# A nanobody against an actinomycete plasmid activator

The surface covered by this nanobody combined strands with neighbouring loops and a short helical stretch, presenting small hydrophobic side chains alongside acidic ones. It belonged to the plasmid replication, integration and excision activator of Actinomycetes.

Target: MAIQGPIPVTYTMVFPHGCYIVGEVEPVKDFDASSNGRFVQSRDKQTAELVWQVAVMDGDPTLKPAQKTVAVKILAPVQPVPPQPMPGLPFTPVEFDGITVTPYVNAAGRLAYSIKVREMHAPRQTTQPAQSKASAGKDAAR

Starting nanobody: EVQLVESGGGLVQAGGSLRLSCVASGITVSKRVMAWYRQPPGNERDWVATIVRTRTFYADSVKGRFTVSRDNAKNTLYLQMNSLEPEDTATYYCWDLFNDIWGQGTLVTVSS

In silico complex, binder last:
Amino acid sequence: MAIQGPIPVTYTMVFPHGCYIVGEVEPVKDFDASSNGRFVQSRDKQTAELVWQVAVMDGDPTLKPAQKTVAVKILAPVQPVPPQPMPGLPFTPVEFDGITVTPYVNAAGRLAYSIKVREMHAPRQTTQPAQSKASAGKDAAR
Amino acid sequence: EVQLVESGGGLVQAGGSLRLSCVASGITVSKRVMAWYRQPPGNERDWVATIVRTRTFYADSVKGRFTVSRDNAKNTLYLQMNSLEPEDTATYYCWDLFNDIWGQGTLVTVSS
């Protein structure tokens, strides 16, 4: 068996309790190609798409605080637009399509996963997000 | 290149206070999800606090005693530590979610 590169997964495999946007969508800087006064956005090595990033908070109420906040990279030709905020919620619920995970060894020498997605959209017709206050009372993931 | 540089550690007596600084380069700390971690001697690294936009989250062991904040003009993250206890002795690290990195750390020693 030769599993290499990005591993396709489903949304519910990664976020079985949903997730919420907790930051702004921003371009990923290509530090090697960027110079004084010139910003060069990073491109995915396999697809050549522009790379964007957003922070999300996992909706799982049982996660330790260090595990709740997750970085998600979005591969898209233009800046993705997050769903509109829902009234009365501190964070906006979100779903992702076209998810892959790539394992890597982080600076602490531990296994971590890079999460890449192709689309971001509002949750579809299943339920209203229920965990906004719970996420505010939980610690962030590493 | 992104770098995080922690400072402000030192020796302090129990009940004392200390403010740690994390100066960032290569990123802008405003609006970033950033955190403080600590590694007690001979132990695993523990989560301390996270800042998300204007909201802050704390480990139960430091809640009410520690406060995280940032100064966008100085591109600096702070950890104000009050009512320090010997159990707070550790090397303290700041962390940036998007790059999954932290710096070299700053040692805090709390003596009784």

All structures and binding effects here were computed rather than measured, and may be mistaken. Numbering runs sequentially along each chain, without an antibody scheme. Each step mutated the parent sequence, meaning the best nanobody so far.

## 1. R55L + F98L

Arg55 in CDR2 lay against target Phe91, while Phe98 in CDR3 covered target Glu26, Gln53, Val54, Ala55 and Ala71. Introducing both mutations gave tighter predicted binding, and both were kept.

The leucines retained those partners, but the pose shifted, bringing binder Arg45 against target Ala108 and binder Phe57 against target Lys68. Smaller side chains may have let the nanobody settle better.

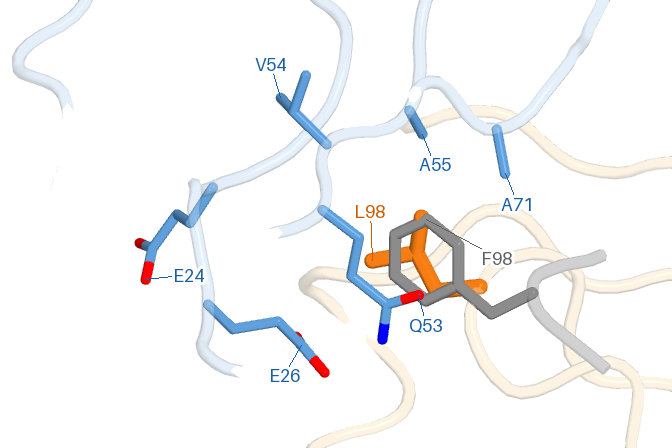
F98L beside target Gln53, Ala55 and Ala71, with the old side chain gray, the new one orange and target residues blue. Dashes in these pictures mark polar contacts in a single prediction; the text follows the consensus of the predictions, so the two can differ.

## 2. L55F + L97V

Leu55 touched target Phe91, and Leu97 in CDR3 rested on target Thr69, Val70 and Ala71. Owing to these mutations, the modelled complex weakened greatly.

No reliable binding arrangement emerged. Valine may have been too short to reach the strand, or phenylalanine too bulky.

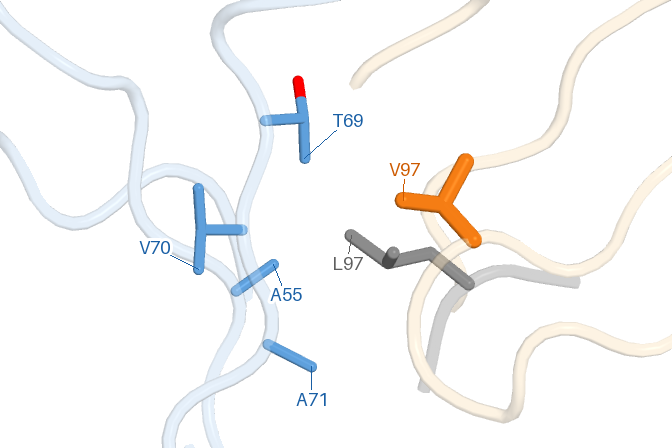
L97V beside target Ala55, Thr69, Val70 and Ala71.

## 3. K31H + V52Y

Lys31 in CDR1 formed a salt bridge with target Glu24, and Val52 in CDR2 touched target Val22. Set against the parent sequence, the variant was a much weaker predicted binder.

Its placement was uncertain. Mostly neutral histidine would replace the salt bridge poorly, and tyrosine may have crowded the loop.

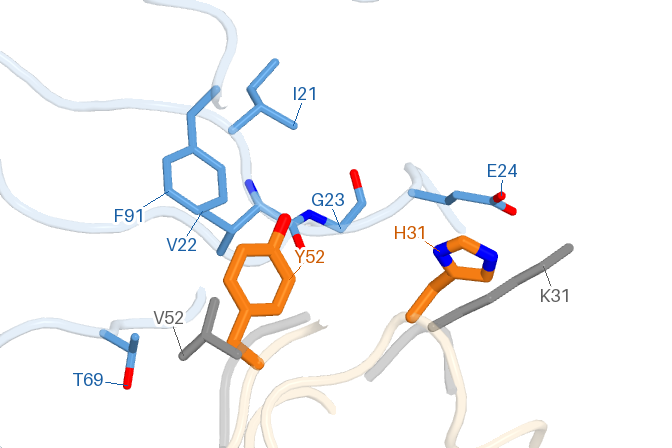
V52Y + K31H overlaid on the parent's pose, near target Val22, Glu24 and Phe91.

## 4. R53S + L98F

Arg53 in CDR2 touched target Val22 and Phe91 and hydrogen-bonded to the target's Pro90 backbone. Leu98 covered the patch around target Ala55. Under these mutations, the predicted interface became weaker.

Ser53 only grazed Val22 and Phe91, probably for lack of reach. Phe98 kept leucine's partners, but the two contacts gained in step 1 disappeared.

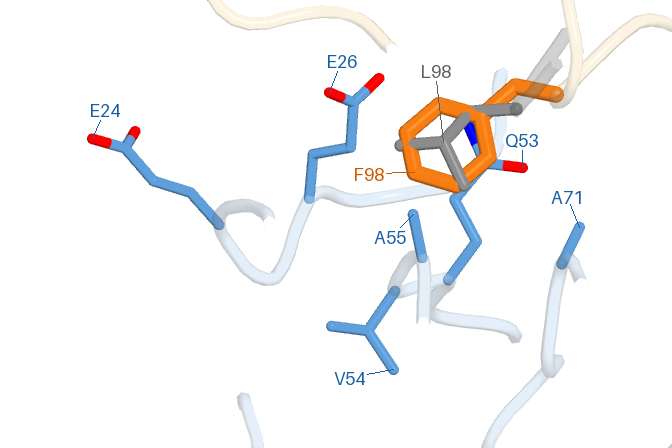
L98F beside target Glu26, Gln53, Ala55 and Ala71.

## 5. T50G + Y58F

In CDR2, Thr50 only brushed target Thr69, and Tyr58 target Pro65. Introduced into the parent sequence, the pair produced a large predicted gain in binding and was carried forward.

Gly50 made no consistent target contact, and Phe58 remained marginal. The contacts did not explain the gain.

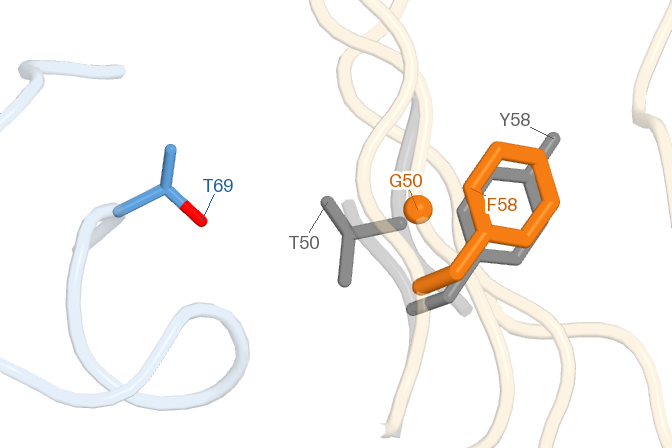
Y58F + T50G, with target Thr69.

## 6. L97V + L98Y

Leu97 rested on target Thr69 and Val70, and Leu98 on the patch around target Ala55. With both replaced, predicted binding was far looser.

The nanobody found no dependable position. Shortening one side chain while enlarging its neighbour may have spoiled the fit to the strands.

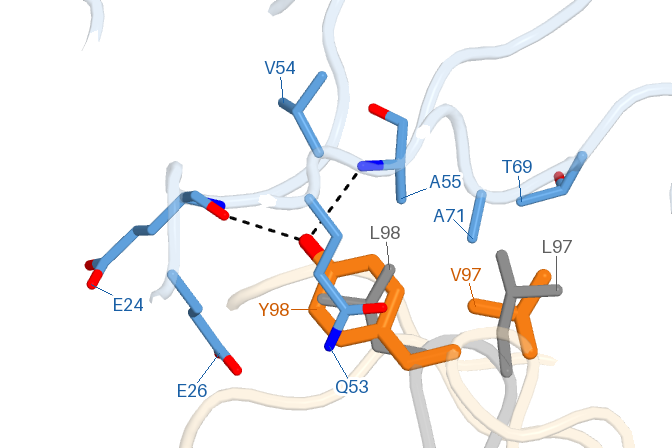
L98Y + L97V beside target Gln53, Ala55, Thr69 and Ala71.

## 7. F57W + N99A

Phe57 in CDR2 lay against target Lys68, while Asn99 in CDR3 grazed target Gln53. Owing to these mutations, the modelled complex strengthened, and both entered the parent sequence.

Trp57 covered target Pro65, Lys68 and Thr69 and hydrogen-bonded to the Pro65 backbone. Ala99 made no lasting contact, but binder Leu98 gained a backbone hydrogen bond to target Gln53, while binder Leu55 left target Phe91. The indole's larger face and NH donor plausibly helped, though neither mutation was tested alone.

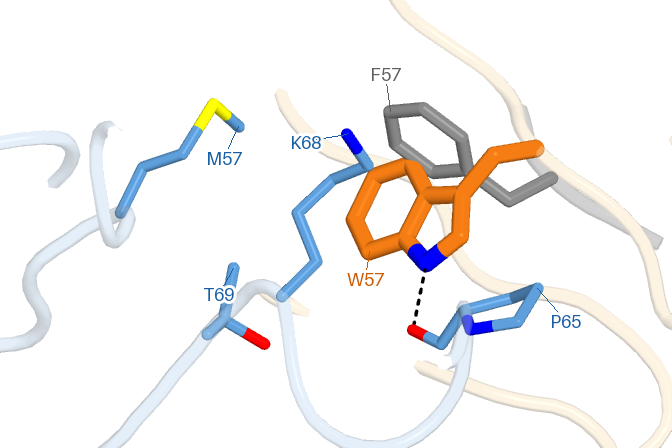
F57W beside target Met57, Pro65, Lys68 and Thr69.

## 8. F58L + L98T

Phe58 skimmed target Pro65, and Leu98 covered its usual patch, with the backbone bond to target Gln53. The variant was predicted to bind far more weakly than its parent.

Leu58 stayed peripheral. Thr98 kept the backbone bond and hydrogen-bonded to target Glu26, but no longer covered target Val54 or Ala71. Binder Lys31 gained packing against target Glu24, while binder Leu97 lost target Ala55. The new polar bond apparently could not repay the lost hydrophobic contact.

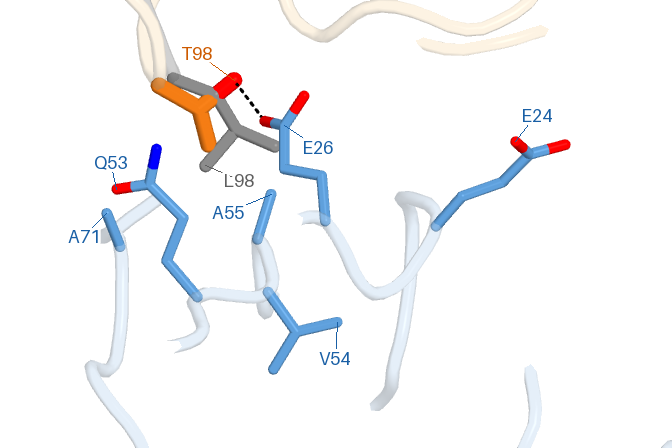
L98T beside target Glu26, Gln53, Val54, Ala55 and Ala71.

## 9. L97I + L98D

Leu97 touched target Ala55, Thr69 and Val70, and Leu98 reached target Glu26 from the adjoining patch. Under these mutations, the computed interface became much weaker.

No trustworthy pose remained. Aspartate probably placed a negative charge on hydrophobic surface near Glu26, and isoleucine's earlier branch may also have fitted poorly.

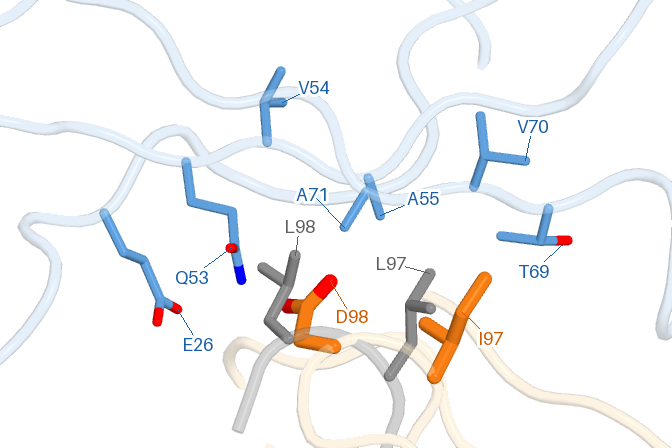
L98D + L97I beside target Glu26, Ala55, Thr69 and Val70.

## 10. W57F + L98F

Trp57 spanned target Pro65, Lys68 and Thr69, while Leu98 sat over target Ala55 and its neighbours. Restoring both phenylalanines produced a large predicted loss in binding.

Phe57 touched target Met57 and Pro65 without a hydrogen bond. Phe98 kept the packing partners but lost the backbone bond to target Gln53. Binder Lys31 lost its salt bridge, Leu97 slid toward target Ala71, and Arg53 engaged target Val22. The rings seemed to seat the nanobody less favorably.

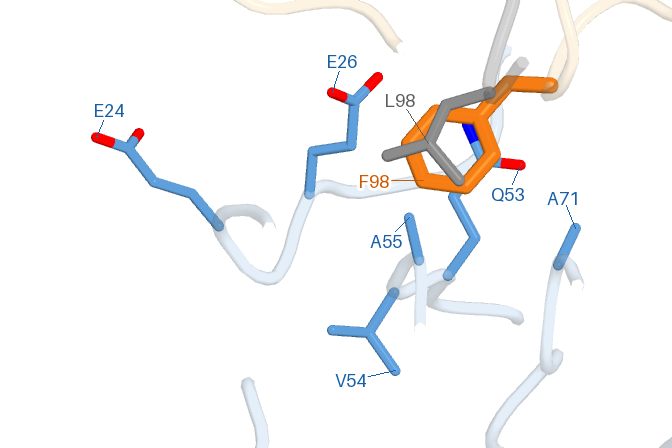
L98F beside target Glu24, Glu26, Gln53 and Ala55.

## 11. R53Y + L55M

Arg53 bonded to the backbone of target Pro90 and lay against target Phe91, while Leu55 touched target Met57. Introducing these mutations gave much looser predicted binding.

Tyr53 touched target Val22 and Phe91 and bonded to the target's Gly23 backbone; Met55 reached target Met57 and Phe91. However, binder Glu44 lost its salt bridge to target Arg110, and binder Leu97 left target Ala55. Local gains may have cost contacts elsewhere.

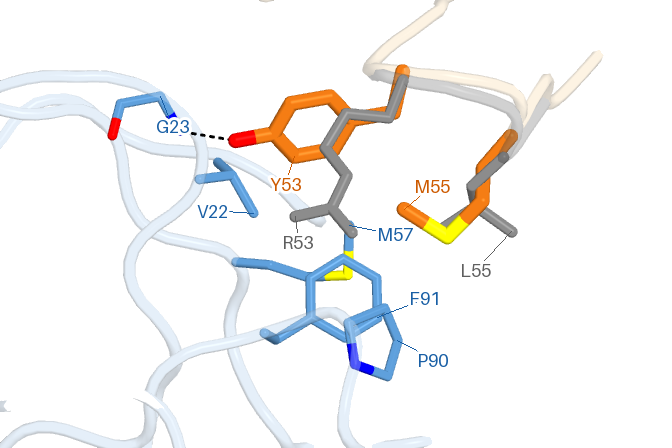
R53Y + L55M beside target Val22, Gly23, Met57, Pro90 and Phe91.

## 12. L55D + L97V

Leu55 met target Met57, and Leu97 met target Ala55, Thr69 and Val70. Owing to these mutations, the modelled complex weakened sharply.

Its geometry was unresolved. Aspartate would suit a methionine neighbour poorly. Every variant with Val97 had fared this way, although each carried another mutation.

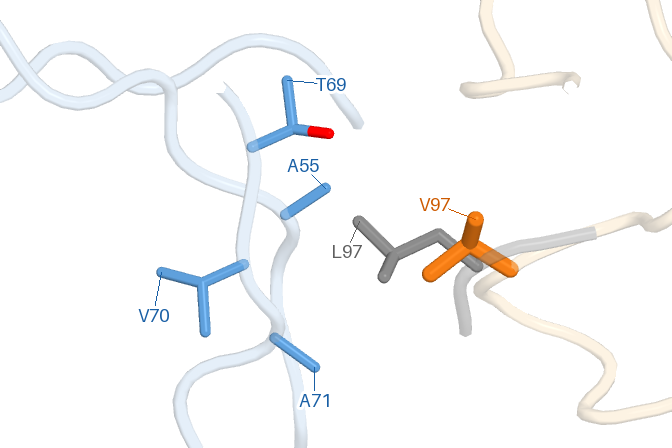
L97V overlaid on the parent's pose, near target Ala55, Thr69, Val70 and Ala71.

## 13. L97P + L98E

The two leucines lay across the target strands bearing Ala55 and Val70. Compared with the parent sequence, this variant was a far weaker predicted binder.

It had no convincing placement. Proline may have distorted CDR3, while glutamate risked repulsion from target Glu26.

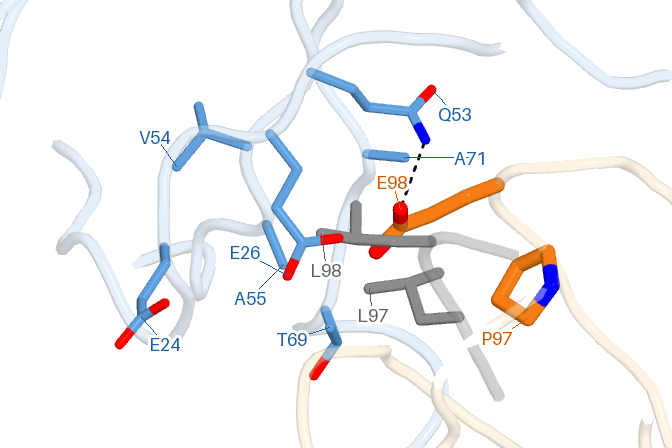
L98E + L97P beside target Glu26, Gln53, Ala55 and Thr69.

## 14. V52T + L98N

Val52 touched target Val22 and Phe91, and Leu98 covered the patch around target Ala55. Under these mutations, the predicted interface became far weaker.

No pose could be assigned reliably. Both mutations roughly preserved size but added polar groups, which are probably costly to bury here.

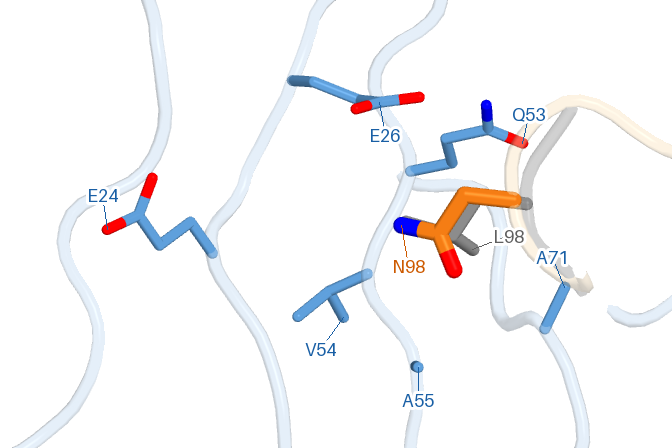
L98N overlaid on the parent's pose, near target Glu26, Gln53, Ala55 and Ala71.

## 15. R32S + R53H

Arg32 in CDR1 formed a salt bridge with target Glu26, and Arg53 bonded to the backbone of target Pro90. Replacing both produced a large loss in computed binding.

Ser32 made no steady contact. His53 still touched target Phe91 but bonded to the target's Val22 backbone instead, and binder Trp57 gained target Met57. Losing positive charge beside an acidic loop was a likely cause.

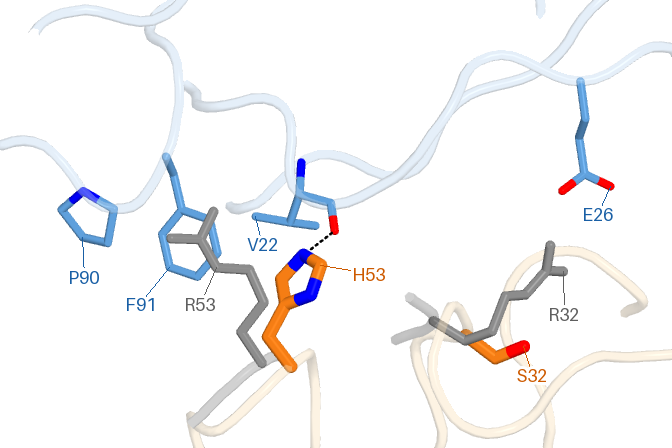
R53H + R32S beside target Val22, Glu26, Pro90 and Phe91.

## 16. R53L + L98T

Arg53 engaged target Pro90 and Phe91, and Leu98 the strand bearing target Gln53. With these mutations, predicted binding was much looser.

The nanobody's position was indeterminate. Leucine's side chain could not donate arginine's hydrogen bond, and threonine had covered less surface in step 8.

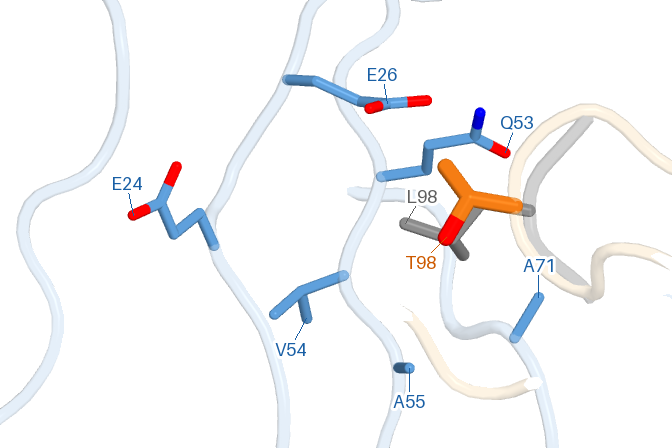
L98T overlaid on the parent's pose, near target Glu26, Gln53, Ala55 and Ala71.

## What the target wanted

The best design came from step 7 and carried T50G + R55L + F57W + Y58F + F98L + N99A. It had a confidently modelled interface and far better predicted binding than the start.

Final nanobody: EVQLVESGGGLVQAGGSLRLSCVASGITVSKRVMAWYRQPPGNERDWVAGIVRTLTWFADSVKGRFTVSRDNAKNTLYLQMNSLEPEDTATYYCWDLLADIWGQGTLVTVSS

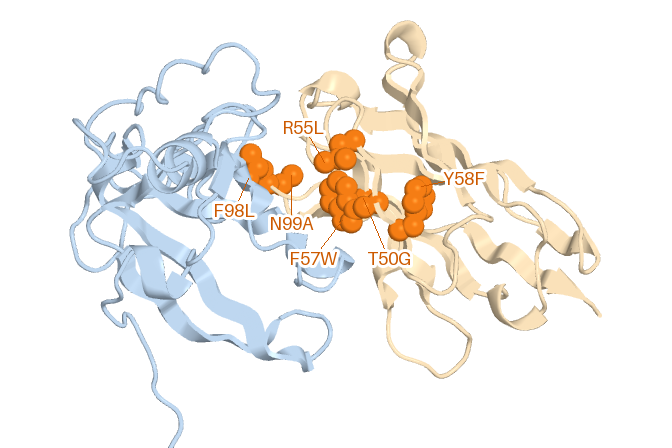
The final complex, with the target pale blue, the binder pale orange and side chains differing from the start as orange spheres.

The predictions favored leucines at binder positions 97 and 98, covering the target strands around Ala55 and Val70. In CDR2 they favored small, nonpolar Val52 against target Val22 and Phe91, aliphatic Leu55 against target Met57, and Trp57 for packing and hydrogen bonding at target Pro65. Gly50, Phe58 and Ala99 accompanied gains without appreciable contacts of their own.

Complementary charges bordered this core. Binder Lys31 and Arg32 paired with target Glu24 and Glu26, and framework Glu44 and Asp46 with target Arg110. Binder Arg53 supplied a long donor to the target's Pro90 backbone, and framework Trp47 covered target Pro65 and Ala66.

Because mutations came in pairs, individual contributions remained inferences. Overall, the predictions argued against polar, acidic or aromatic side chains at binder position 98, β-branched residues or proline at 97, polarity or bulk at 52, and removing the positive charges at 31, 32 and 53.